Biochemist: The target is D-alanine--poly(phosphoribitol) ligase subunit 2 from Photorhabdus: MELEQQVLSIVNKIARKNVELDDEILKKNLIDSITTVDLILALQEEFDCHISATDAESILETPKSIINYLNSLK

The starting nanobody, numbered sequentially rather than by an antibody scheme, is: QVQLQESGGGLVQAGGSLRLSCTTSGFTFDDYPGSWFRQAPGEEREFVGRISAFGLATRYADSVKGRFTISRDNAKNTFYLQMNSLKTEDTAVYYCAAYNRILLVEYWGQGTQVTVSS

Predicted starting complex, target first:
């Protein structure tokens, strides 16, 4: 719950809208190319992690896929 | 217009504690990571620590780890630096700063003097 709330808070702030766990952030254009960079930078800073360009599309697919990625780094 | 104002500096004995505040206005505080730097006379400005925009990550210079704690209160648009176990080597002007999203310092405060006497 803590990680879920943290990820949703970050995604909602960047997208400037209420995003649900299974919402397809990229395919549904909830963020654009500029805000996608902002989201990557925010996630890397807040969680002290790296998101490569080759992995970004799959990681950022939904808030749930972001959470799964972050959990895999534990 | 963007403003960052440090406060809480002063004279303190070695081993003592001091809490600095950096109140901000004129920008969306929640969007910006914050940091503290310091500069002793004749030295270059030195990184002290950084806190992420959501406050989930902090990072410190080796010289202050375990003694200094950075925090933020987004309701008050304020960054804090709690300094414990102060040493004479901590004597400096302390600056707060706000980063942009590409991790370049965009805004600086005017500084507050901290003097640690033996």
């Amino acid at each position: 719950m803590e990680l879920e709330q943290q990820v949703l808070s970050i995604v909602n702030k960047i997208a400037r809208k209420n995003v649900e766990l299974d919402d397809e952030i990229l395919k549904k254009n909830l963020i654009d190319s500029i805000t996608t960079v902002d989201l990557i930078l925010a996630l890397q800073e807040e969680f002290d992690c790296h998101i490569s360009a080759t992995d970004a599309e799959s990681i950022l697919e939904t808030p749930k896929s972001i959470i799964n990625y972050l959990n895999s780094l534990k | 217009q963007v403003q960052l104002q440090e406060s809480g500096g002063g004279l303190v004995q070695a081993g003592g504690s001091l809490r600095l505040s950096c109140t901000t206005s004129g920008f969306t505080f929640d969007d910006y990571p914050g940091s503290w730097f310091r500069q002793a006379p004749g030295e270059e400005r030195e990184f002290v620590g950084r806190i992420s925009a959501f406050g989930l990550a902090t990072r410190y210079a080796d010289s202050v780890k375990g003694r200094f704690t950075i925090s933020r209160d987004n309701a008050k648009n304020t960054f804090y630096l709690q300094m414990n176990s102060l040493k004479t080597e901590d004597t400096a002007v302390y600056y707060c700063a706000a980063y942009n999203r590409i991790l370049l310092v965009e805004y600086w405060g005017q500084g507050t003097q901290v003097t640690v006497s033996s």

Where do they meet?

Structural biologist: On a largely helical, acidic patch. The binder's CDR2 gathers around target E46, with F54 resting on target I10 and K13. CDR1 reaches target K13 and E45, and CDR3 touches target L41. All the structures and binding outcomes here are computed predictions, not measurements.

Biochemist: What does F54->T, in CDR2, do in the first round?

Structural biologist: Predicted binding is far weaker. The phenylalanine lies against target S9, I10, K13 and E46, whereas the mutant cannot be placed reliably. Threonine is probably too small to cover that surface.

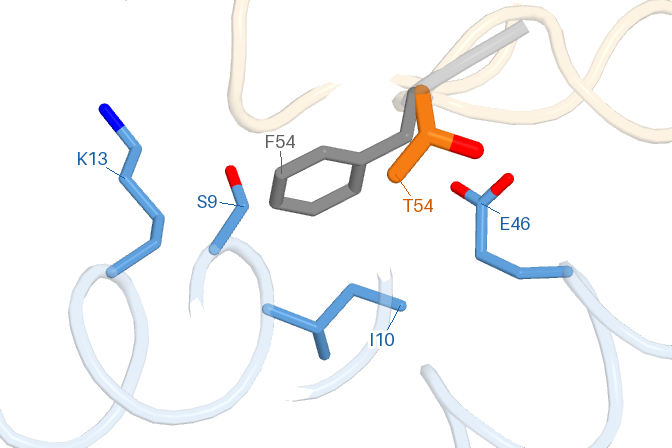
F54->T near target I10, K13 and E46, with the old side chain gray, the new one orange and target residues blue. Throughout, dashed lines are the polar contacts of just the one model drawn; a bond that most other predictions lack is treated as absent in the text.

Biochemist: And D30->N in CDR1, with S52->M and A53->H in CDR2?

Structural biologist: Predicted affinity is much lower, with no dependable pose. Methionine lacks the hydroxyl that S52 offers target E46, though any of the three mutations could be responsible.

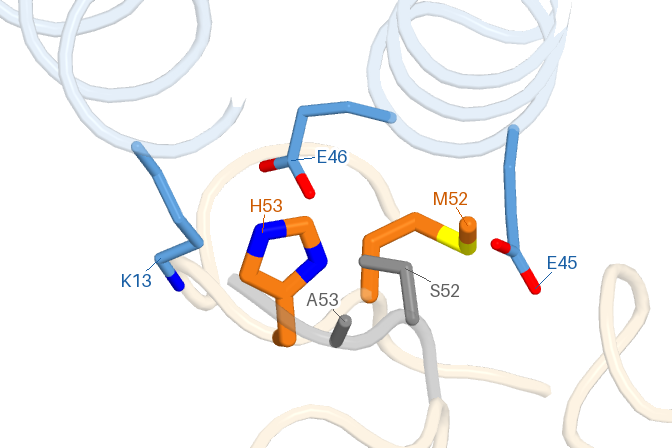
S52->M and A53->H beside target K13, E45 and E46.

Biochemist: What about A57->N, further along CDR2?

Structural biologist: It gives stronger predicted binding and becomes the parent, the design that subsequent mutations build on. Alanine simply rests against target E46. Asparagine keeps that contact, and its amide adds a hydrogen bond to the backbone of target E45.

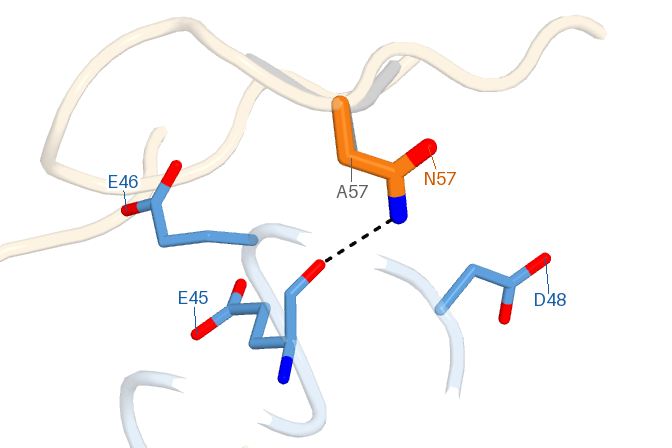
A57->N with target E45, E46 and D48.

Biochemist: Next, S52->Y, F54->W and G55->N together?

Structural biologist: Binding is predicted to be far weaker, and no convincing complex emerges. All three positions adjoin target E46 and all three grow, so crowding is plausible.

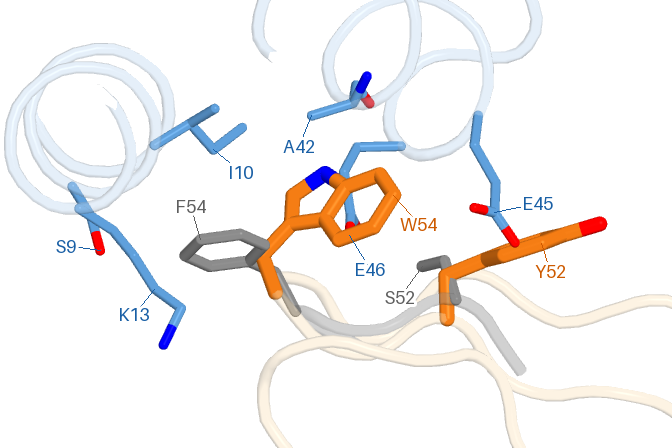
F54->W and S52->Y overlaid on the parent's pose, near target I10, E45 and E46.

Biochemist: How do A53->V, L56->V and, in CDR3, R101->Y fare?

Structural biologist: Much lower predicted affinity. The shorter V56 no longer reaches target Q6, while Y101 settles against target A42. Binder F54 trades target K13 for M1, Q6 and S9, and binder N57 comes off target E46, suggesting that CDR2 sits less well.

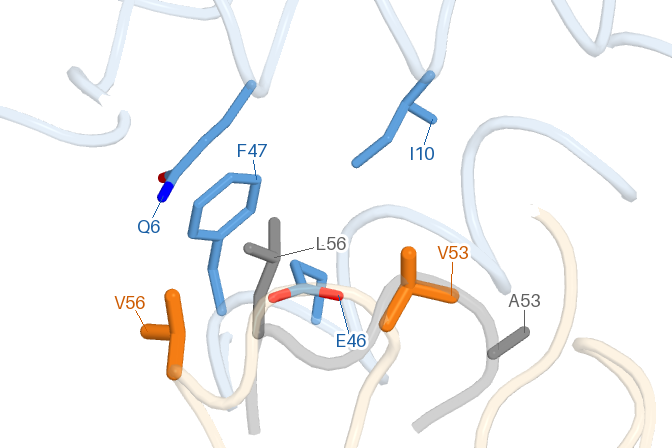
L56->V and A53->V beside target Q6, E46 and F47.

Biochemist: And A53->R alone?

Structural biologist: Predicted affinity is higher, so R53 is carried forward. The backbone still bonds to target E46, and the long, positive side chain now forms a salt bridge with target D38. That apparently outweighs the loss of binder D31's bridge to target K13, which binder D30 now touches.

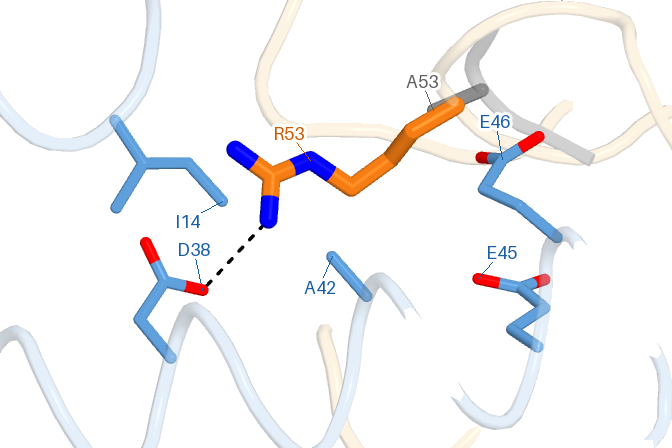
A53->R among target I14, D38 and E46.

Biochemist: What of D30->E with R101->L and L104->G in CDR3?

Structural biologist: The trio strengthens predicted binding and becomes the parent. E30 keeps the salt bridge to target K13. Position 101 exchanges a bridge to target D38 for packing against target L41 and E45, while 104 makes no lasting contact either way. Binder Y99 gains a hydrogen bond to target E45, and binder S52 closes on target E46. The credit is shared or unknown.

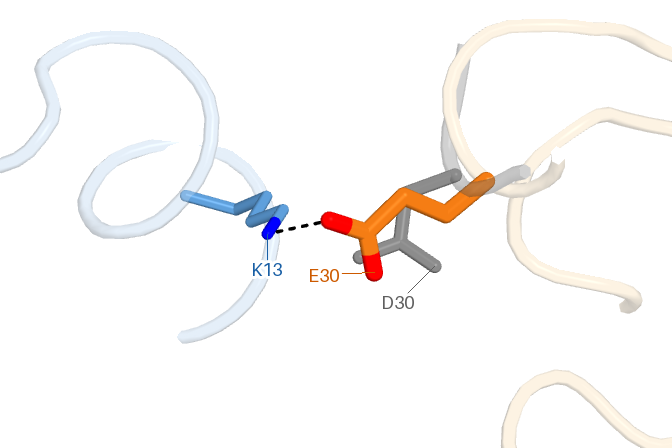
D30->E next to target K13.

Biochemist: Then G55->A and L56->N, plus Y99->M in CDR3?

Structural biologist: Predicted binding is much weaker. L56's contacts with target Q6, E46 and F47 vanish, as does Y99's bond to target E45. The nanobody shifts, and CDR1 loses contacts with target K13 and E45. A polar amide may be a poor substitute for leucine here.

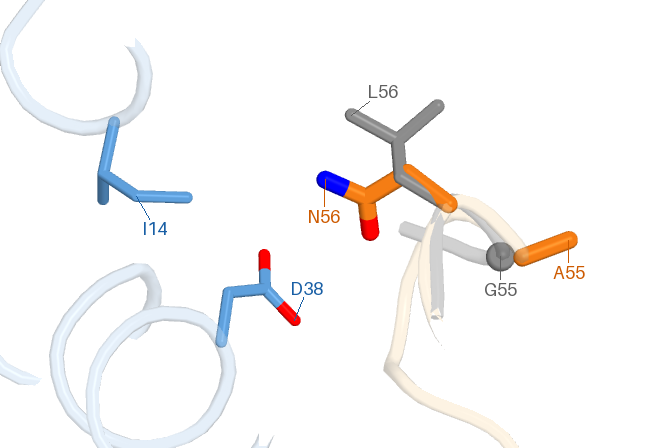
L56->N and G55->A, with the parent overlaid on the variant's pose, near target I14 and D38.

Biochemist: What does R50->S do at the start of CDR2?

Structural biologist: Predicted affinity is essentially unchanged, and the parent stays. Neither residue engages the target steadily, although binder L101 slips off target L41.

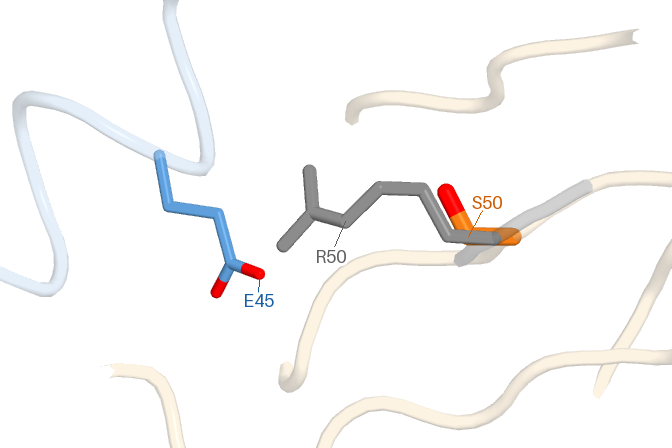
R50->S with target E45.

Biochemist: How about S52->K with L101->Y?

Structural biologist: Predicted affinity falls sharply. Lysine forms salt bridges with target E45 and D48, and tyrosine adds contact with target A42. But binder E30 leaves target K13, and binder R53 loses its backbone bond to target E46. The new charge pairs seem not to repay the disturbed fit.

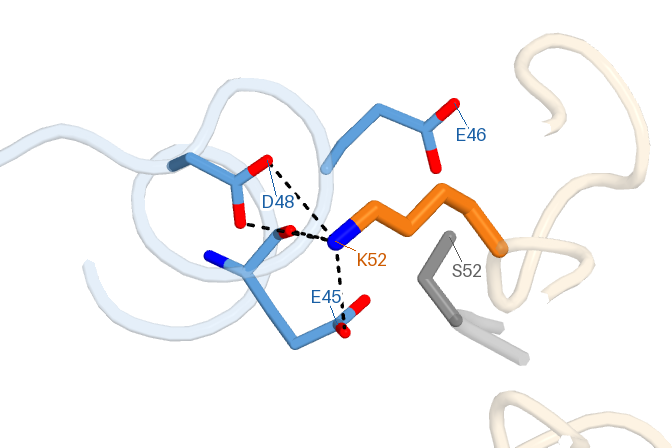
S52->K beside target E45, E46 and D48.

Biochemist: And R53->K?

Structural biologist: Far weaker predicted binding, despite the same charge. The backbone bond to target E46 survives, but the bridge to target D38 goes, along with binder P33's and Y99's contacts with target E45. Arginine's longer reach and forked tip probably matter.

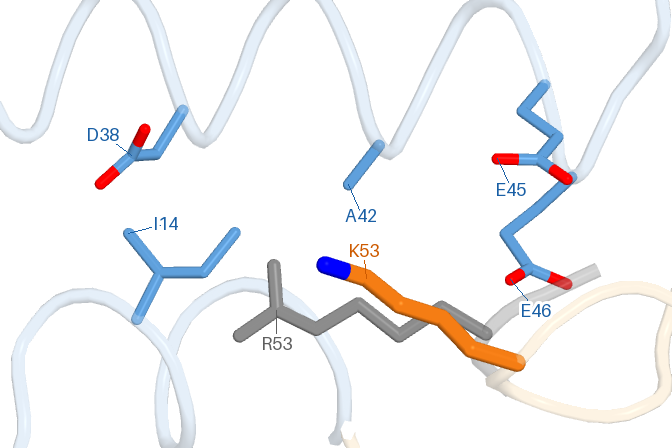
R53->K among target I14, D38 and E46.

Biochemist: What happens with R50->Y?

Structural biologist: Predicted binding is weaker. Unlike arginine, tyrosine touches target E45 and hydrogen-bonds to it, but binder P33 and Y99 lose that same residue, and binder S52 eases off target E46. The ring may displace more useful partners.

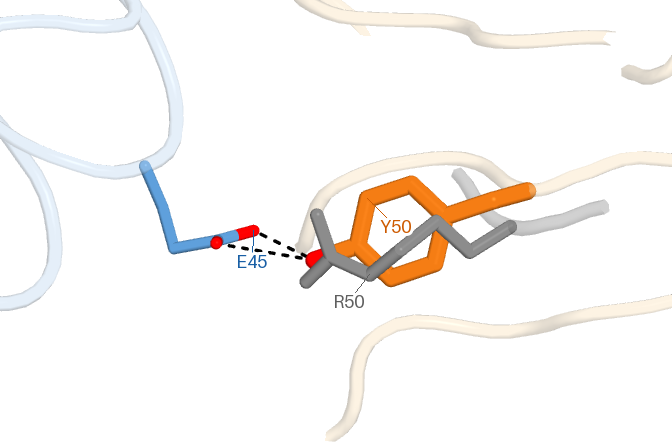
R50->Y beside target E45.

Biochemist: And going back with E30->D?

Structural biologist: Expected affinity is about the same, so E30 stays. Either acid pairs with target K13, which suggests that the earlier trio's gain came from its CDR3 mutations.

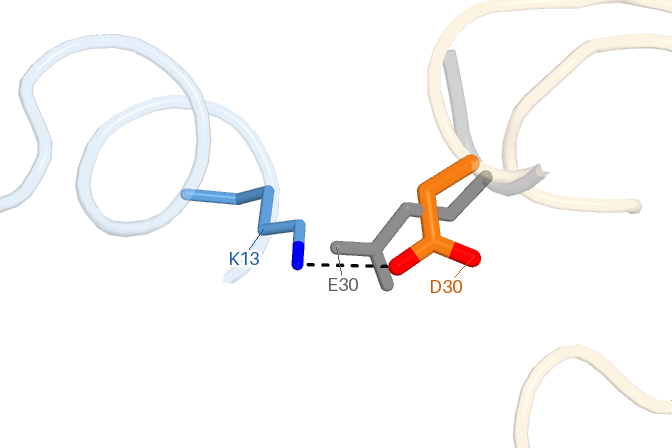
E30->D next to target K13.

Biochemist: What about S52->N by itself?

Structural biologist: Modelled binding is far weaker, with no trustworthy pose. Serine fits against target E45 and E46 and hydrogen-bonds to the latter. Even a modestly larger polar group apparently cannot take its place.

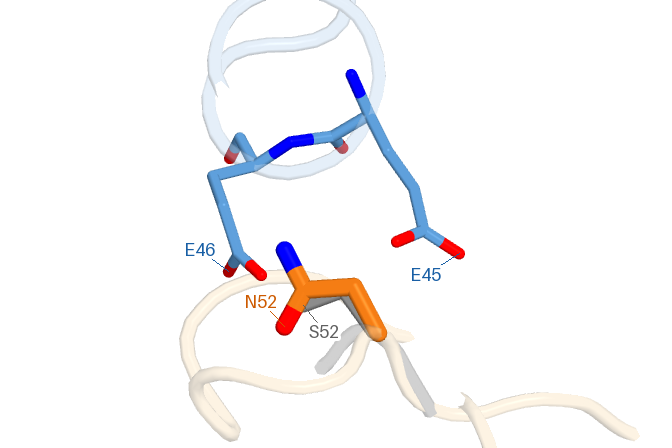
S52->N overlaid on the parent's pose, by target E45 and E46.

Biochemist: And S52->D with R53->Y?

Structural biologist: Predicted affinity is far lower, and the binder's placement becomes uncertain. Aspartate would bring negative charge beside target E45 and E46, while tyrosine cannot form arginine's salt bridge with target D38.

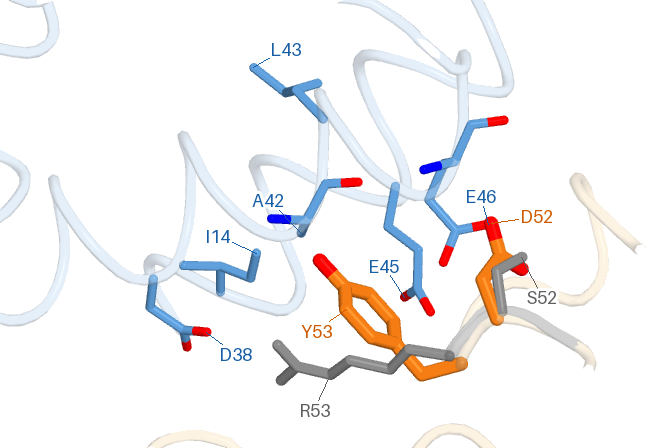
R53->Y and S52->D overlaid on the parent's pose, near target D38, E45 and E46.

Biochemist: What comes of P33->S in CDR1 with I102->L in CDR3?

Structural biologist: Much stronger predicted binding makes this the parent. Proline only leans on target E45, whereas serine hydrogen-bonds to it, although binder Y99's bond there is lost. Isoleucine touches target L41, whereas leucine, branching further out, covers target V37, D38 and L41. Either or both could drive the gain.

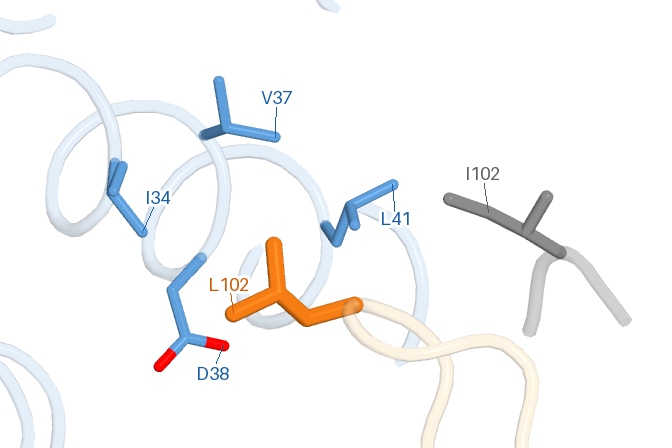
I102->L, with the parent overlaid on the variant's pose, near target V37, D38 and L41.

Biochemist: How about R53->F, F54->N and L56->H?

Structural biologist: Expected binding is far weaker, and no reliable complex forms. Together they remove the charge facing target D38 and put polar groups where the parent covers target I10, I14 and F47, a likely mismatch on both counts.

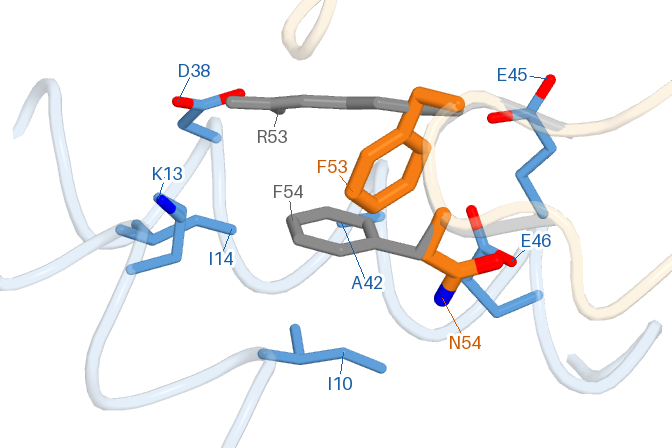
R53->F and F54->N overlaid on the parent's pose, near target I10, I14 and D38.

Biochemist: And R53->Y with F54->Y?

Structural biologist: Predicted affinity drops steeply, leaving the pose unresolved. Target D38 again loses its arginine partner, and a hydroxyl at binder position 54 may sit badly among target I10, I14 and A42.

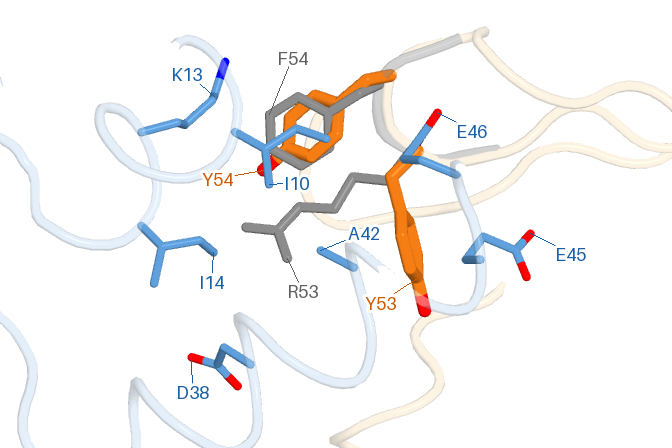
F54->Y and R53->Y among target I10, I14, D38 and A42.

Biochemist: What does L101->W do?

Structural biologist: Predicted binding holds level, and L101 stays. Tryptophan keeps the packing against target L41 and E45 and adds a hydrogen bond to the latter. The contacts don't explain why that brings no gain.

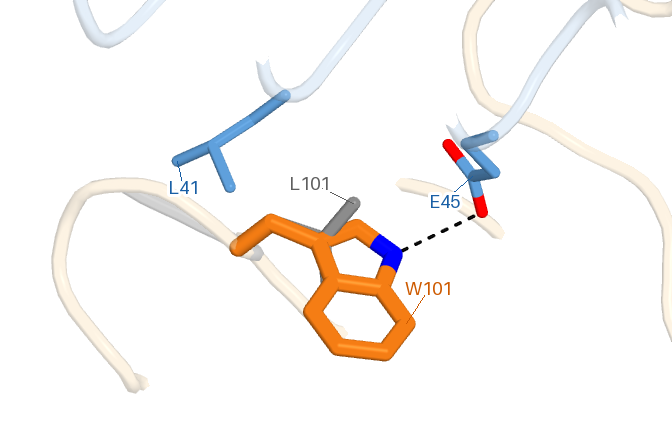
L101->W against target L41 and E45.

Biochemist: Which design ranks best overall?

Structural biologist: The one carrying D30->E, P33->S, A53->R, A57->N, R101->L, I102->L and L104->G. Its interface is confidently modelled, and its predicted binding is far stronger than the starting design's: QVQLQESGGGLVQAGGSLRLSCTTSGFTFEDYSGSWFRQAPGEEREFVGRISRFGLNTRYADSVKGRFTISRDNAKNTFYLQMNSLKTEDTAVYYCAAYNLLLGVEYWGQGTQVTVSS

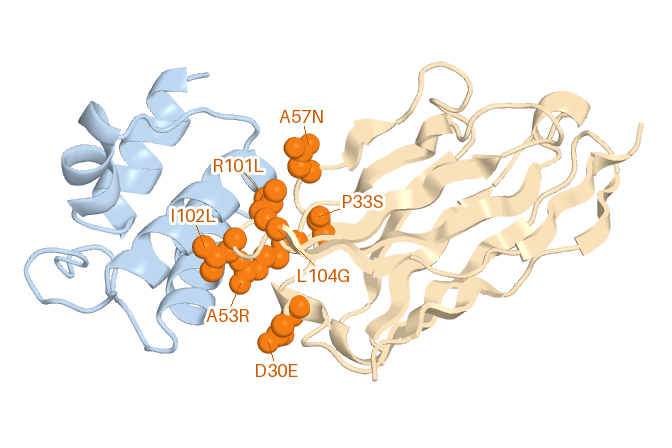
The whole final complex, with the target pale blue, the binder pale orange and side chains that differ from the start as orange spheres.

Biochemist: So what does this target want from a binder?

Structural biologist: The predictions favor a CDR2 that surrounds target E46 with hydrogen bonds, from the backbone of residues 53 to 56 and from a small serine at 52. They favor arginine at 53 for target D38, phenylalanine at 54 over target I10 and I14, leucine at 56 by target F47, and asparagine at 57 for the backbone of target E45.

Around that core, the best design has an acid at 30 for target K13, serine at 33 for target E45, R59 paired with target D48, and hydrophobic residues at 101 and 102 over target L41. These are less well isolated, and positions 30 and 101 allow some latitude.

The predictions argue against enlarging S52, replacing R53 even with lysine, or making 54 and 56 smaller or polar. They also disfavor extra contacts with target E45 that come at the expense of the surrounding network.